The target is a protein from Hexamita inflata annotated only as "Putative", possibly one domain of it.

Target sequence: MNSSPFDLLQETITDNARLKILLRSNQQIEGELKSYDRHFNLMLVNAIVNGEQKKNYFLRGDNVIFIQKINM

Starting nanobody (VHH), numbered sequentially: QVQLVESGGGLVQAGGSLRLSCAASGSNSTDDWMGWYRQAPGKQRELVATISYHRDAIYADSVKGRFTISRDNAKNTVYLQMNSLKPEDTAVYYCRHILGLLYVLEFYWGQGTQVTVSS

Folding the sequences together gives this model.
Amino acid sequence: MNSSPFDLLQETITDNARLKILLRSNQQIEGELKSYDRHFNLMLVNAIVNGEQKKNYFLRGDNVIFIQKINM
Amino acid sequence: QVQLVESGGGLVQAGGSLRLSCAASGSNSTDDWMGWYRQAPGKQRELVATISYHRDAIYADSVKGRFTISRDNAKNTVYLQMNSLKPEDTAVYYCRHILGLLYVLEFYWGQGTQVTVSS
């Protein structure tokens, strides 16, 4: 069980799992987490952004309202 | 559902102090981070300070030594003590609550409270 929000993000990297992310703009993003920082800025690879594939996609942490680990 | 109520903003002279409070309701989680972000006119929202349920704190470099974050877990309330305030600290301060659930993170924002530091 995760005891902090950073544990979930680190687990995602360790497991090569994908994240589903909802932004304040109501935009939905899915992708593999490559890196994160303590501001919850996220670097995604192999991302799907509103149905379009992106090789790399950077998300600012202040726009994030929901993160779900998927592919478990 | 979580609701966040901020208070304690206002106008203060440079060198002065303010204490912000943010009370969270509708959450019983003991696996969370609460904190403060700020947004100055024409700038993007930036992290100021955040604190875990276990009182592990993280600060932006620009506020270290001047601001102190703390929390009262019984009241589900986070505080930001702001000392030695500068005009550059002028911004809307937003409370943020980050809730960790199994395989899910939920992020909540307060409505914001204005802090204005006059020279």

All structures, and all gains and losses in binding described here, are computed estimates rather than measurements.

Round 1 tests I58L/Y103R. The binder's Ile58, in CDR2, rests against target Arg38, while Tyr103, in CDR3, lies on target Lys69 and shares a backbone hydrogen bond with it. Predicted binding is reduced, so the starting design stays. Leu58 keeps its contact, and Arg103 bonds to the target backbone at Lys69 and Ile70 and touches Met72. A positive charge beside Lys69 may offset these additions.

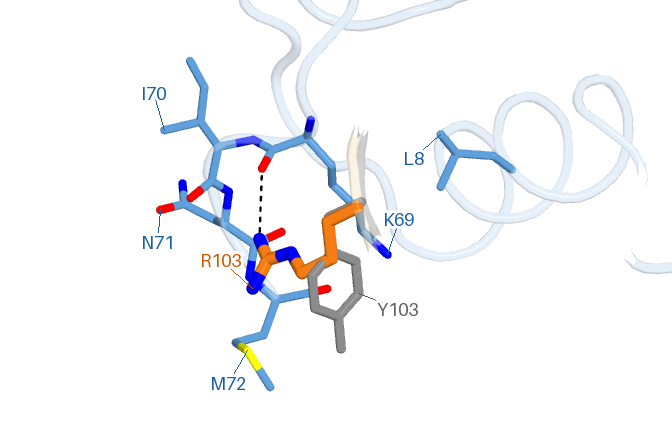
Y103R beside target Lys69, Ile70 and Met72, with the old side chain gray, the new one orange and target residues blue. Throughout, dashed lines are the polar contacts of just the one model drawn; the text goes by what most predictions agree on, which may be fewer bonds.

Round 2 tries D31S/Y103F/F107W. Binder Asp31, in CDR1, touches target Ser3, and Tyr103 meets target Lys69. In CDR3, Phe107 sits among target Phe40, Val64, Ile65 and Ile67, pairing its backbone with Ile65. By the model, this variant is far less likely to bind, and it is dropped. No reliable pose emerges. Tryptophan may be too bulky for that hydrophobic site, though the other mutations could contribute.

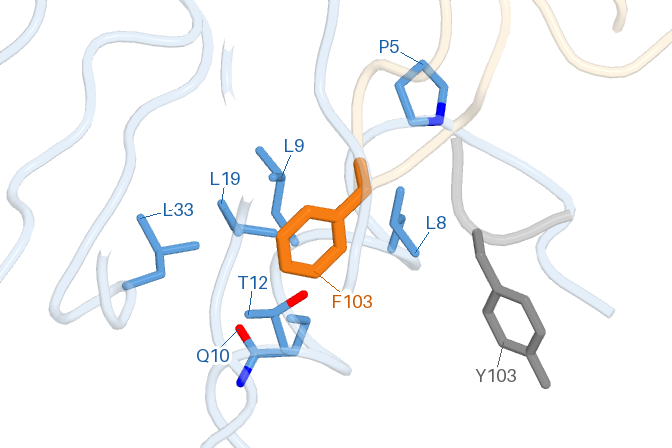
Y103F laid onto the earlier design's pose, with target Pro5, Leu8 and Leu9.

Round 3 makes I58D/Y103D, replacing the binder side chains that lie against target Arg38 and Lys69. Predicted binding is improved, making this the best design so far. Asp58 forms a salt bridge with Arg38. Asp103 keeps the Lys69 contacts and adds a hydrogen bond to target Asn71. These polar pairings plausibly outweigh both the like charge of nearby target Glu11 and a lost contact between binder Glu106 and target Phe66.

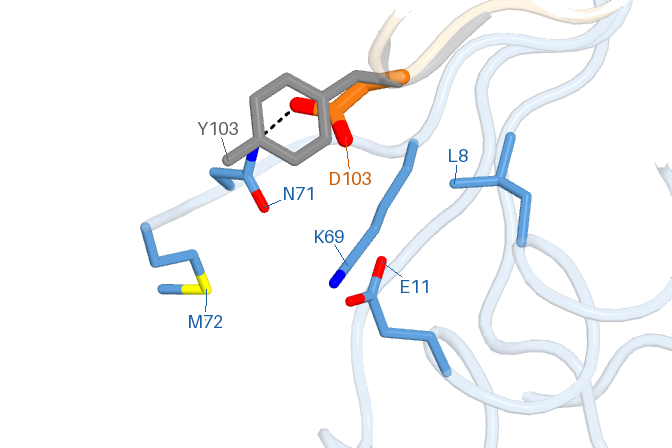
Y103D with target Glu11, Lys69 and Asn71.

In round 4, W33Y/D103Y changes binder Trp33, which now covers target Pro5, Phe6 and Phe40, and Asp103, the partner of target Lys69 and Asn71. The model rates the variant less likely to bind, and neither mutation is kept. Tyr33 misses Phe40, while Tyr103 trades the Asn71 bond for contact with target Met72. Either loss could account for the decline.

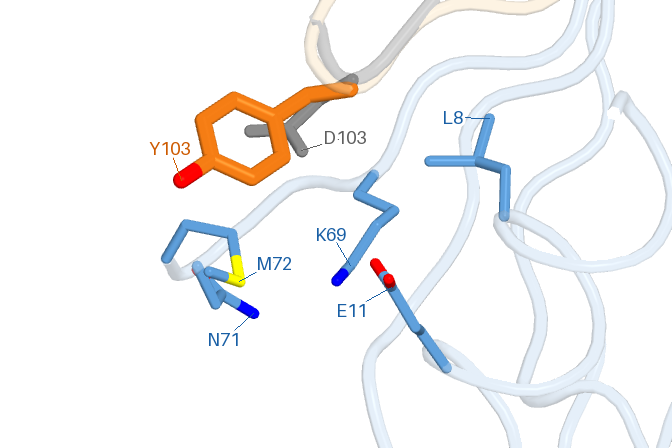
D103Y with target Lys69, Asn71 and Met72.

Round 5 introduces D103L/L105Q. Binder Asp103 bonds to target Lys69 and Asn71, and Leu105 nestles among target Pro5, Leu8, Leu9 and Ile67, with a backbone bond to the last. Predicted binding is greatly reduced, and the pair is discarded. The model cannot place the binder with confidence. A polar amide probably suits this hydrophobic pocket poorly, and leucine at 103 has no side-chain group to bond with Asn71.

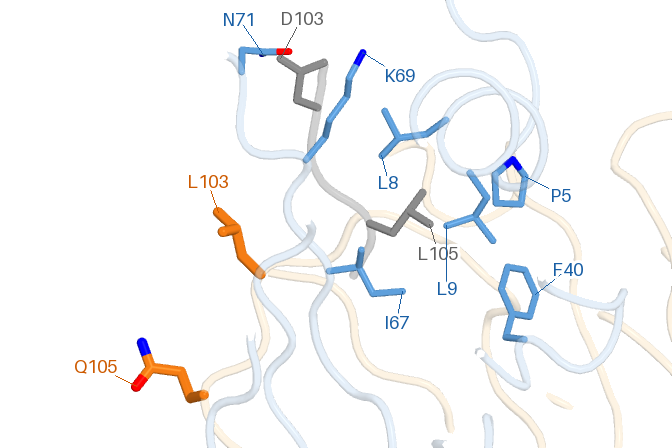
D103L/L105Q overlaid on the earlier pose, with target Leu8, Leu9, Ile67 and Asn71.

Round 6 combines D58Y/V104S/F107Y. Binder Asp58 pairs with target Arg38, Val104 touches target Phe66 and Gln68, and Phe107 fills the site around target Phe40 and Val64. The result is much less likely to bind, by the model, and is set aside. Its pose is uncertain, but removing a salt bridge while adding hydroxyls at two nonpolar positions offers several possible causes.

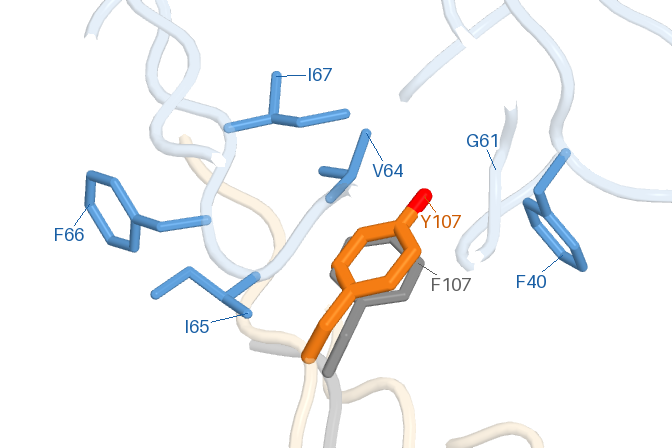
F107Y with target Phe40, Val64, Ile65 and Ile67.

Round 7 alters CDR1 with D31N/D32T/W33I. Binder Asp31 only grazes target Ser3, Asp32 has no lasting contact, and Trp33 covers target Pro5, Phe6 and Phe40. Predicted binding is greatly improved, and all three mutations carry forward. Asn31 lies against target Ser3 and Ser4 and bonds to the Ser4 backbone, Thr32 brushes Pro5, and Ile33 keeps the tryptophan's partners. Binder Glu106 regains target Phe66, while Asp103 stops packing against target Lys69. The new hydrogen bond, the removal of negative charge and a more compact hydrophobic side chain may each help.

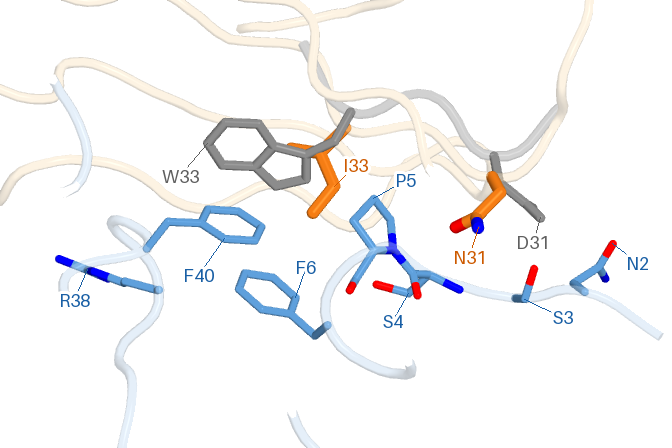
D31N/W33I with target Ser3, Ser4, Pro5, Phe6 and Phe40.

Round 8 tests T30R/L105T/F107Y. Binder Thr30 skims target Ser3, while Leu105 and Phe107 occupy adjoining hydrophobic sites that share target Phe40 and Ile67. The model finds binding far less likely, so the round 7 design stands. There is no dependable structure to inspect. Threonine is shorter and more polar than leucine, and tyrosine adds a hydroxyl, so both may spoil the nonpolar fit.

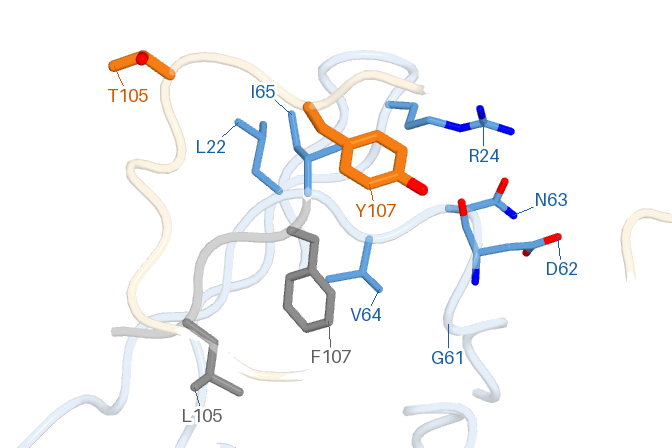
L105T/F107Y placed on the earlier pose, with target Gly61, Val64 and Ile65.

In round 9, N31S/D103N replaces two binder residues that make hydrogen bonds, Asn31 to target Ser4 and Asp103 to target Lys69 and Asn71. Predicted binding is reduced, and the mutations are not kept. Ser31 makes no stable contact, and Asn103 holds Lys69 but loses Asn71. Binder Thr32 settles onto target Pro5, while Asp58 and Leu105 lose packing against target Arg38 and Leu9, respectively. The missing hydrogen bonds are a likely cause.

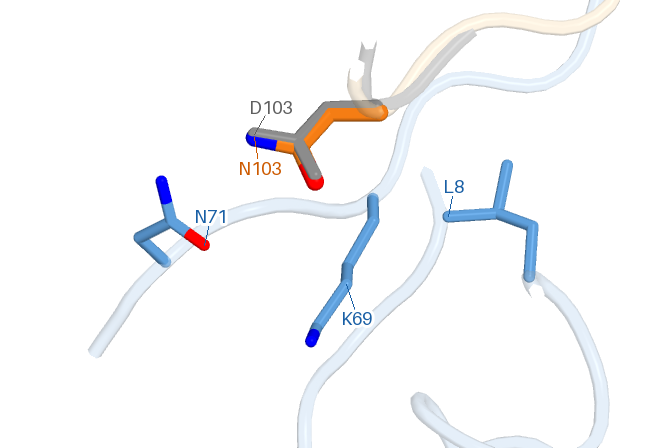
D103N with target Leu8, Lys69 and Asn71.

Round 10 makes T30L/N31L. Binder Thr30 lightly touches target Ser3, and Asn31 lies along Ser3 and Ser4 with its bond to the target backbone. By the model, the variant is much less likely to bind, and it is dropped. Leu30 finds no steady partner and Leu31 retains only Ser3, although binder Asp103 regains packing against target Lys69. This polar stretch of the target seems to favor an amide over a hydrocarbon that cannot hydrogen-bond.

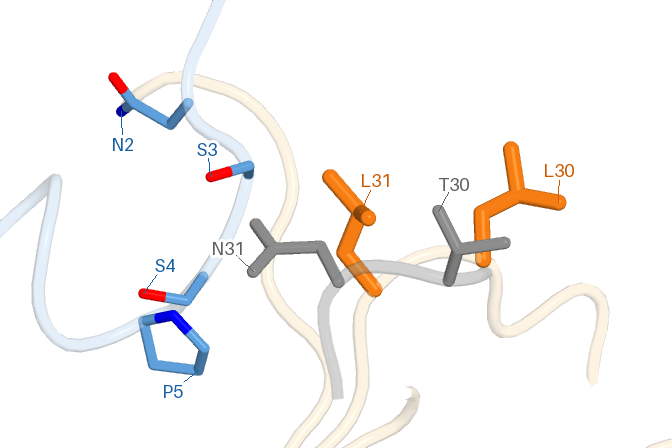
T30L/N31L with target Asn2, Ser3, Ser4 and Pro5.

Round 11 tries I33Y/D58I, where binder Ile33 contacts target Pro5, Phe6 and Phe40 and Asp58 forms the salt bridge to target Arg38. A large reduction in predicted binding leaves the best design so far unchanged. Tyr33 misses Phe40, as in round 4, and Ile58 makes only a glancing contact with Arg38. Poorer hydrophobic coverage and the lost charge pair may both matter.

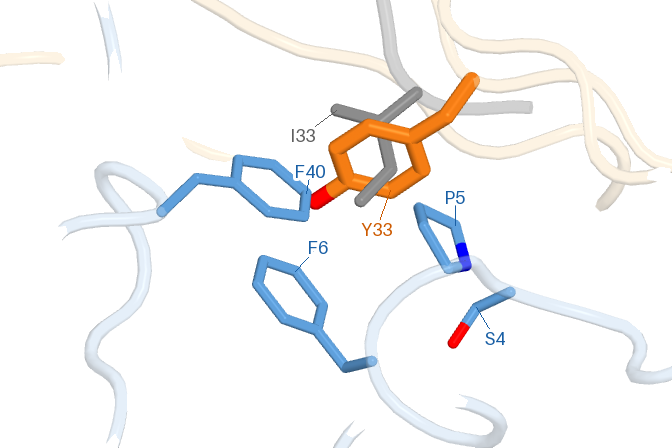
I33Y with target Pro5, Phe6 and Phe40.

Round 12 introduces T32K/L105F. Binder Thr32 brushes target Pro5, and Leu105 sits among target Pro5, Leu8, Leu9, Phe40 and Ile67. Predicted binding is sharply reduced, and the variant is discarded. The model settles on no clear arrangement. Phenylalanine is hydrophobic but may be the wrong size or shape for the pocket, although an effect of the lysine cannot be excluded.

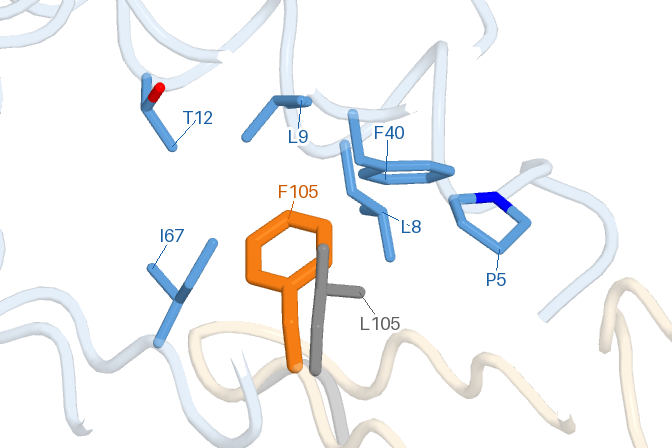
L105F with target Pro5, Leu8, Leu9, Phe40 and Ile67.

Round 13 pairs D103Y/F107S. Binder Asp103 bonds to target Lys69 and Asn71, and Phe107 lies against target Phe40, Val64, Ile65 and Ile67. This design is far less likely to bind, by the model, and is not taken forward. No trustworthy pose is available. Serine would presumably leave the aromatic ring's site largely empty, and tyrosine at 103 lacks the Asn71 bond in earlier structures.

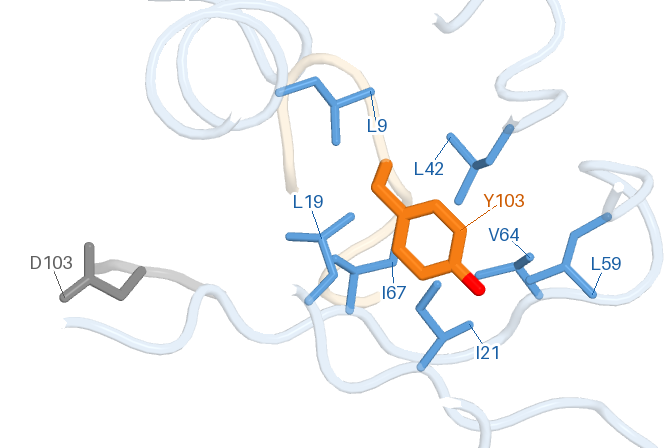
D103Y superimposed on the earlier pose, with target Leu9, Val64 and Ile67.

Round 14 tests T32N/H54Y. Binder Thr32 just reaches target Pro5, and His54, in CDR2, has no consistent partner. Predicted binding is improved, and this becomes the best design so far. Asn32 grazes Pro5 much as threonine does, while Tyr54 now rests against target Asn2. The larger ring may help by extending the interface along the target's N-terminal segment, but neither mutation is tested alone.

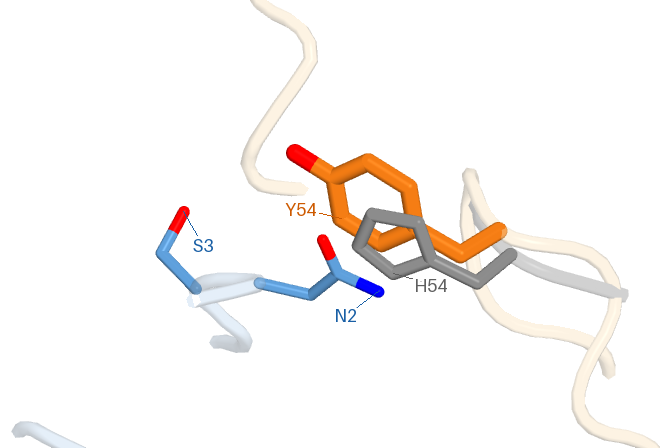
H54Y with target Asn2 and Ser3.

In round 15, N31S/R96K/D103N changes binder Asn31, Arg96 and Asp103, whose side chains bond to the target at the Ser4 backbone, the Gly61 backbone and Asn71, respectively. The model makes binding much less likely, so the round 14 design stays. All of those bonds disappear, as does one from binder Gln44 to target Arg60, and Ser31 and Lys96 keep only faint contacts. Lysine preserves the charge but may lack arginine's reach, adding to losses like those of round 9.

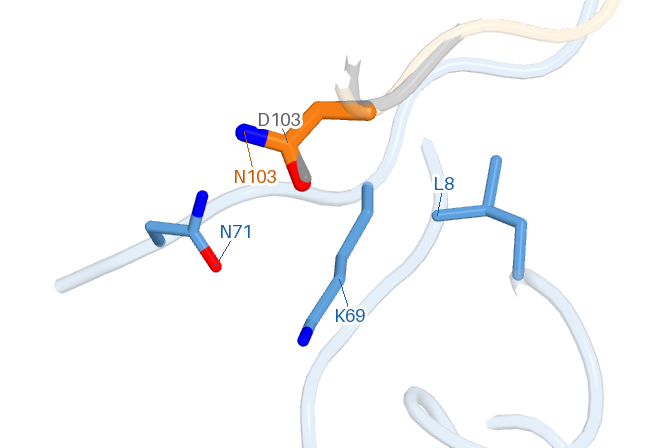
D103N alongside target Leu8, Lys69 and Asn71.

Round 16 makes N32S/Y54P/D103N. Binder Asn32 skims target Pro5, Tyr54 meets target Asn2, and Asp103 bonds to target Lys69 and Asn71. Predicted binding is greatly reduced, and none of the mutations is retained. Ser32 and Pro54 have no lasting contacts, Asn103 again keeps Lys69 without Asn71, and binder Asn31 slips off target Ser3. These losses probably add up, and proline may also distort CDR2.

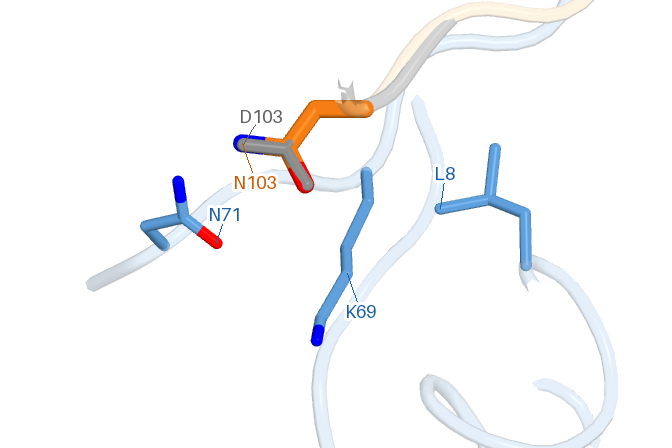
D103N shown near target Leu8, Lys69 and Asn71.

Round 17 tries N31G/Y54F/E106D. Binder Asn31 engages target Ser3 and Ser4, Tyr54 touches target Asn2, and Glu106 leans on target Phe66. By the model, the variant is far less likely to bind, and it is set aside. Its placement is too uncertain to show why. Glycine cannot supply the side-chain bond to Ser4, and the shorter aspartate might fall short of Phe66.

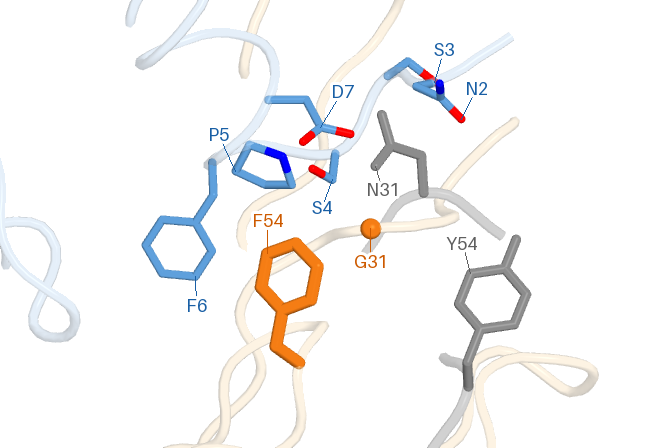
N31G/Y54F with target Asn2, Ser3, Ser4 and Pro5.

Round 18 combines N31L/Y54L/V104L. Binder Asn31 and Tyr54 contact the target from Asn2 to Ser4, and Val104 lies against target Phe66 and Gln68. Predicted binding is strongly reduced, and the mutations are dropped. The model gives no convincing complex. Leucine at 31 would forfeit the Ser4 bond, as in round 10, and replacing the β-branched valine might weaken the strand pairing of CDR3.

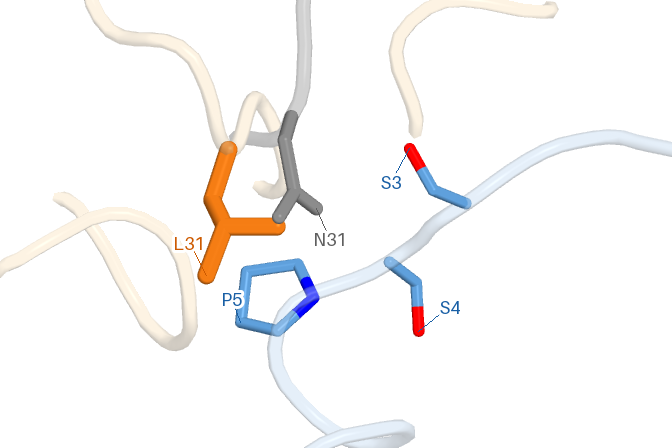
N31L laid onto the earlier pose, with target Ser3, Ser4 and Pro5.

The best design overall is that of round 14, which carries D31N/D32N/W33I/H54Y/I58D/Y103D relative to the start. By the model, it is far more likely to bind than the starting nanobody, and its interface is predicted with confidence.

Final sequence: QVQLVESGGGLVQAGGSLRLSCAASGSNSTNNIMGWYRQAPGKQRELVATISYYRDADYADSVKGRFTISRDNAKNTVYLQMNSLKPEDTAVYYCRHILGLLDVLEFYWGQGTQVTVSS

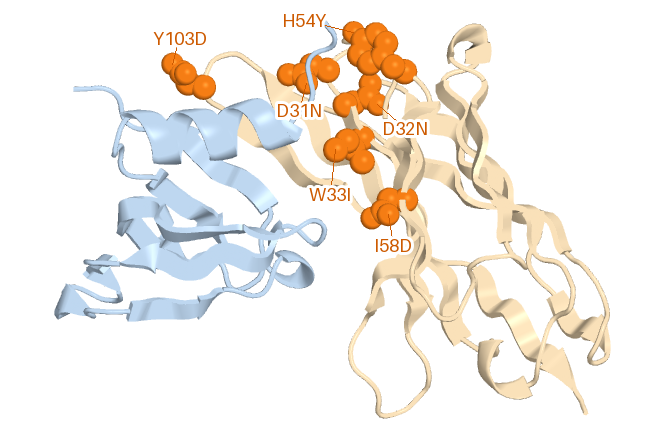
The whole final complex, with the target pale blue, the binder pale orange and side chains that differ from the start as orange spheres.

The predictions favor a binder whose CDR3 pairs its backbone with the target strand at Ile65, Ile67 and Lys69, placing Leu105 and Phe107 on the hydrophobic surface around target Phe40 and Ile67. Every variant that changes binder Val104, Leu105, Glu106 or Phe107 loses a reliable pose, though always alongside other mutations. Binder Ile33 and Ile98 extend the nonpolar contact over target Pro5 and Phe40.

Around this core, the predictions favor specific polar partners on the binder: Asn31 for the target's Ser4 backbone, Asp58 for its Arg38, Arg96 for its Gly61 backbone and Asp103 for its Asn71, with Tyr54 against its Asn2. They argue against larger or more polar residues at binder positions 105 and 107, tyrosine at 33, loss of the amide at 31, and removal of the acids at 58 and 103. Because the mutations come in combinations, each single-position preference remains an inference.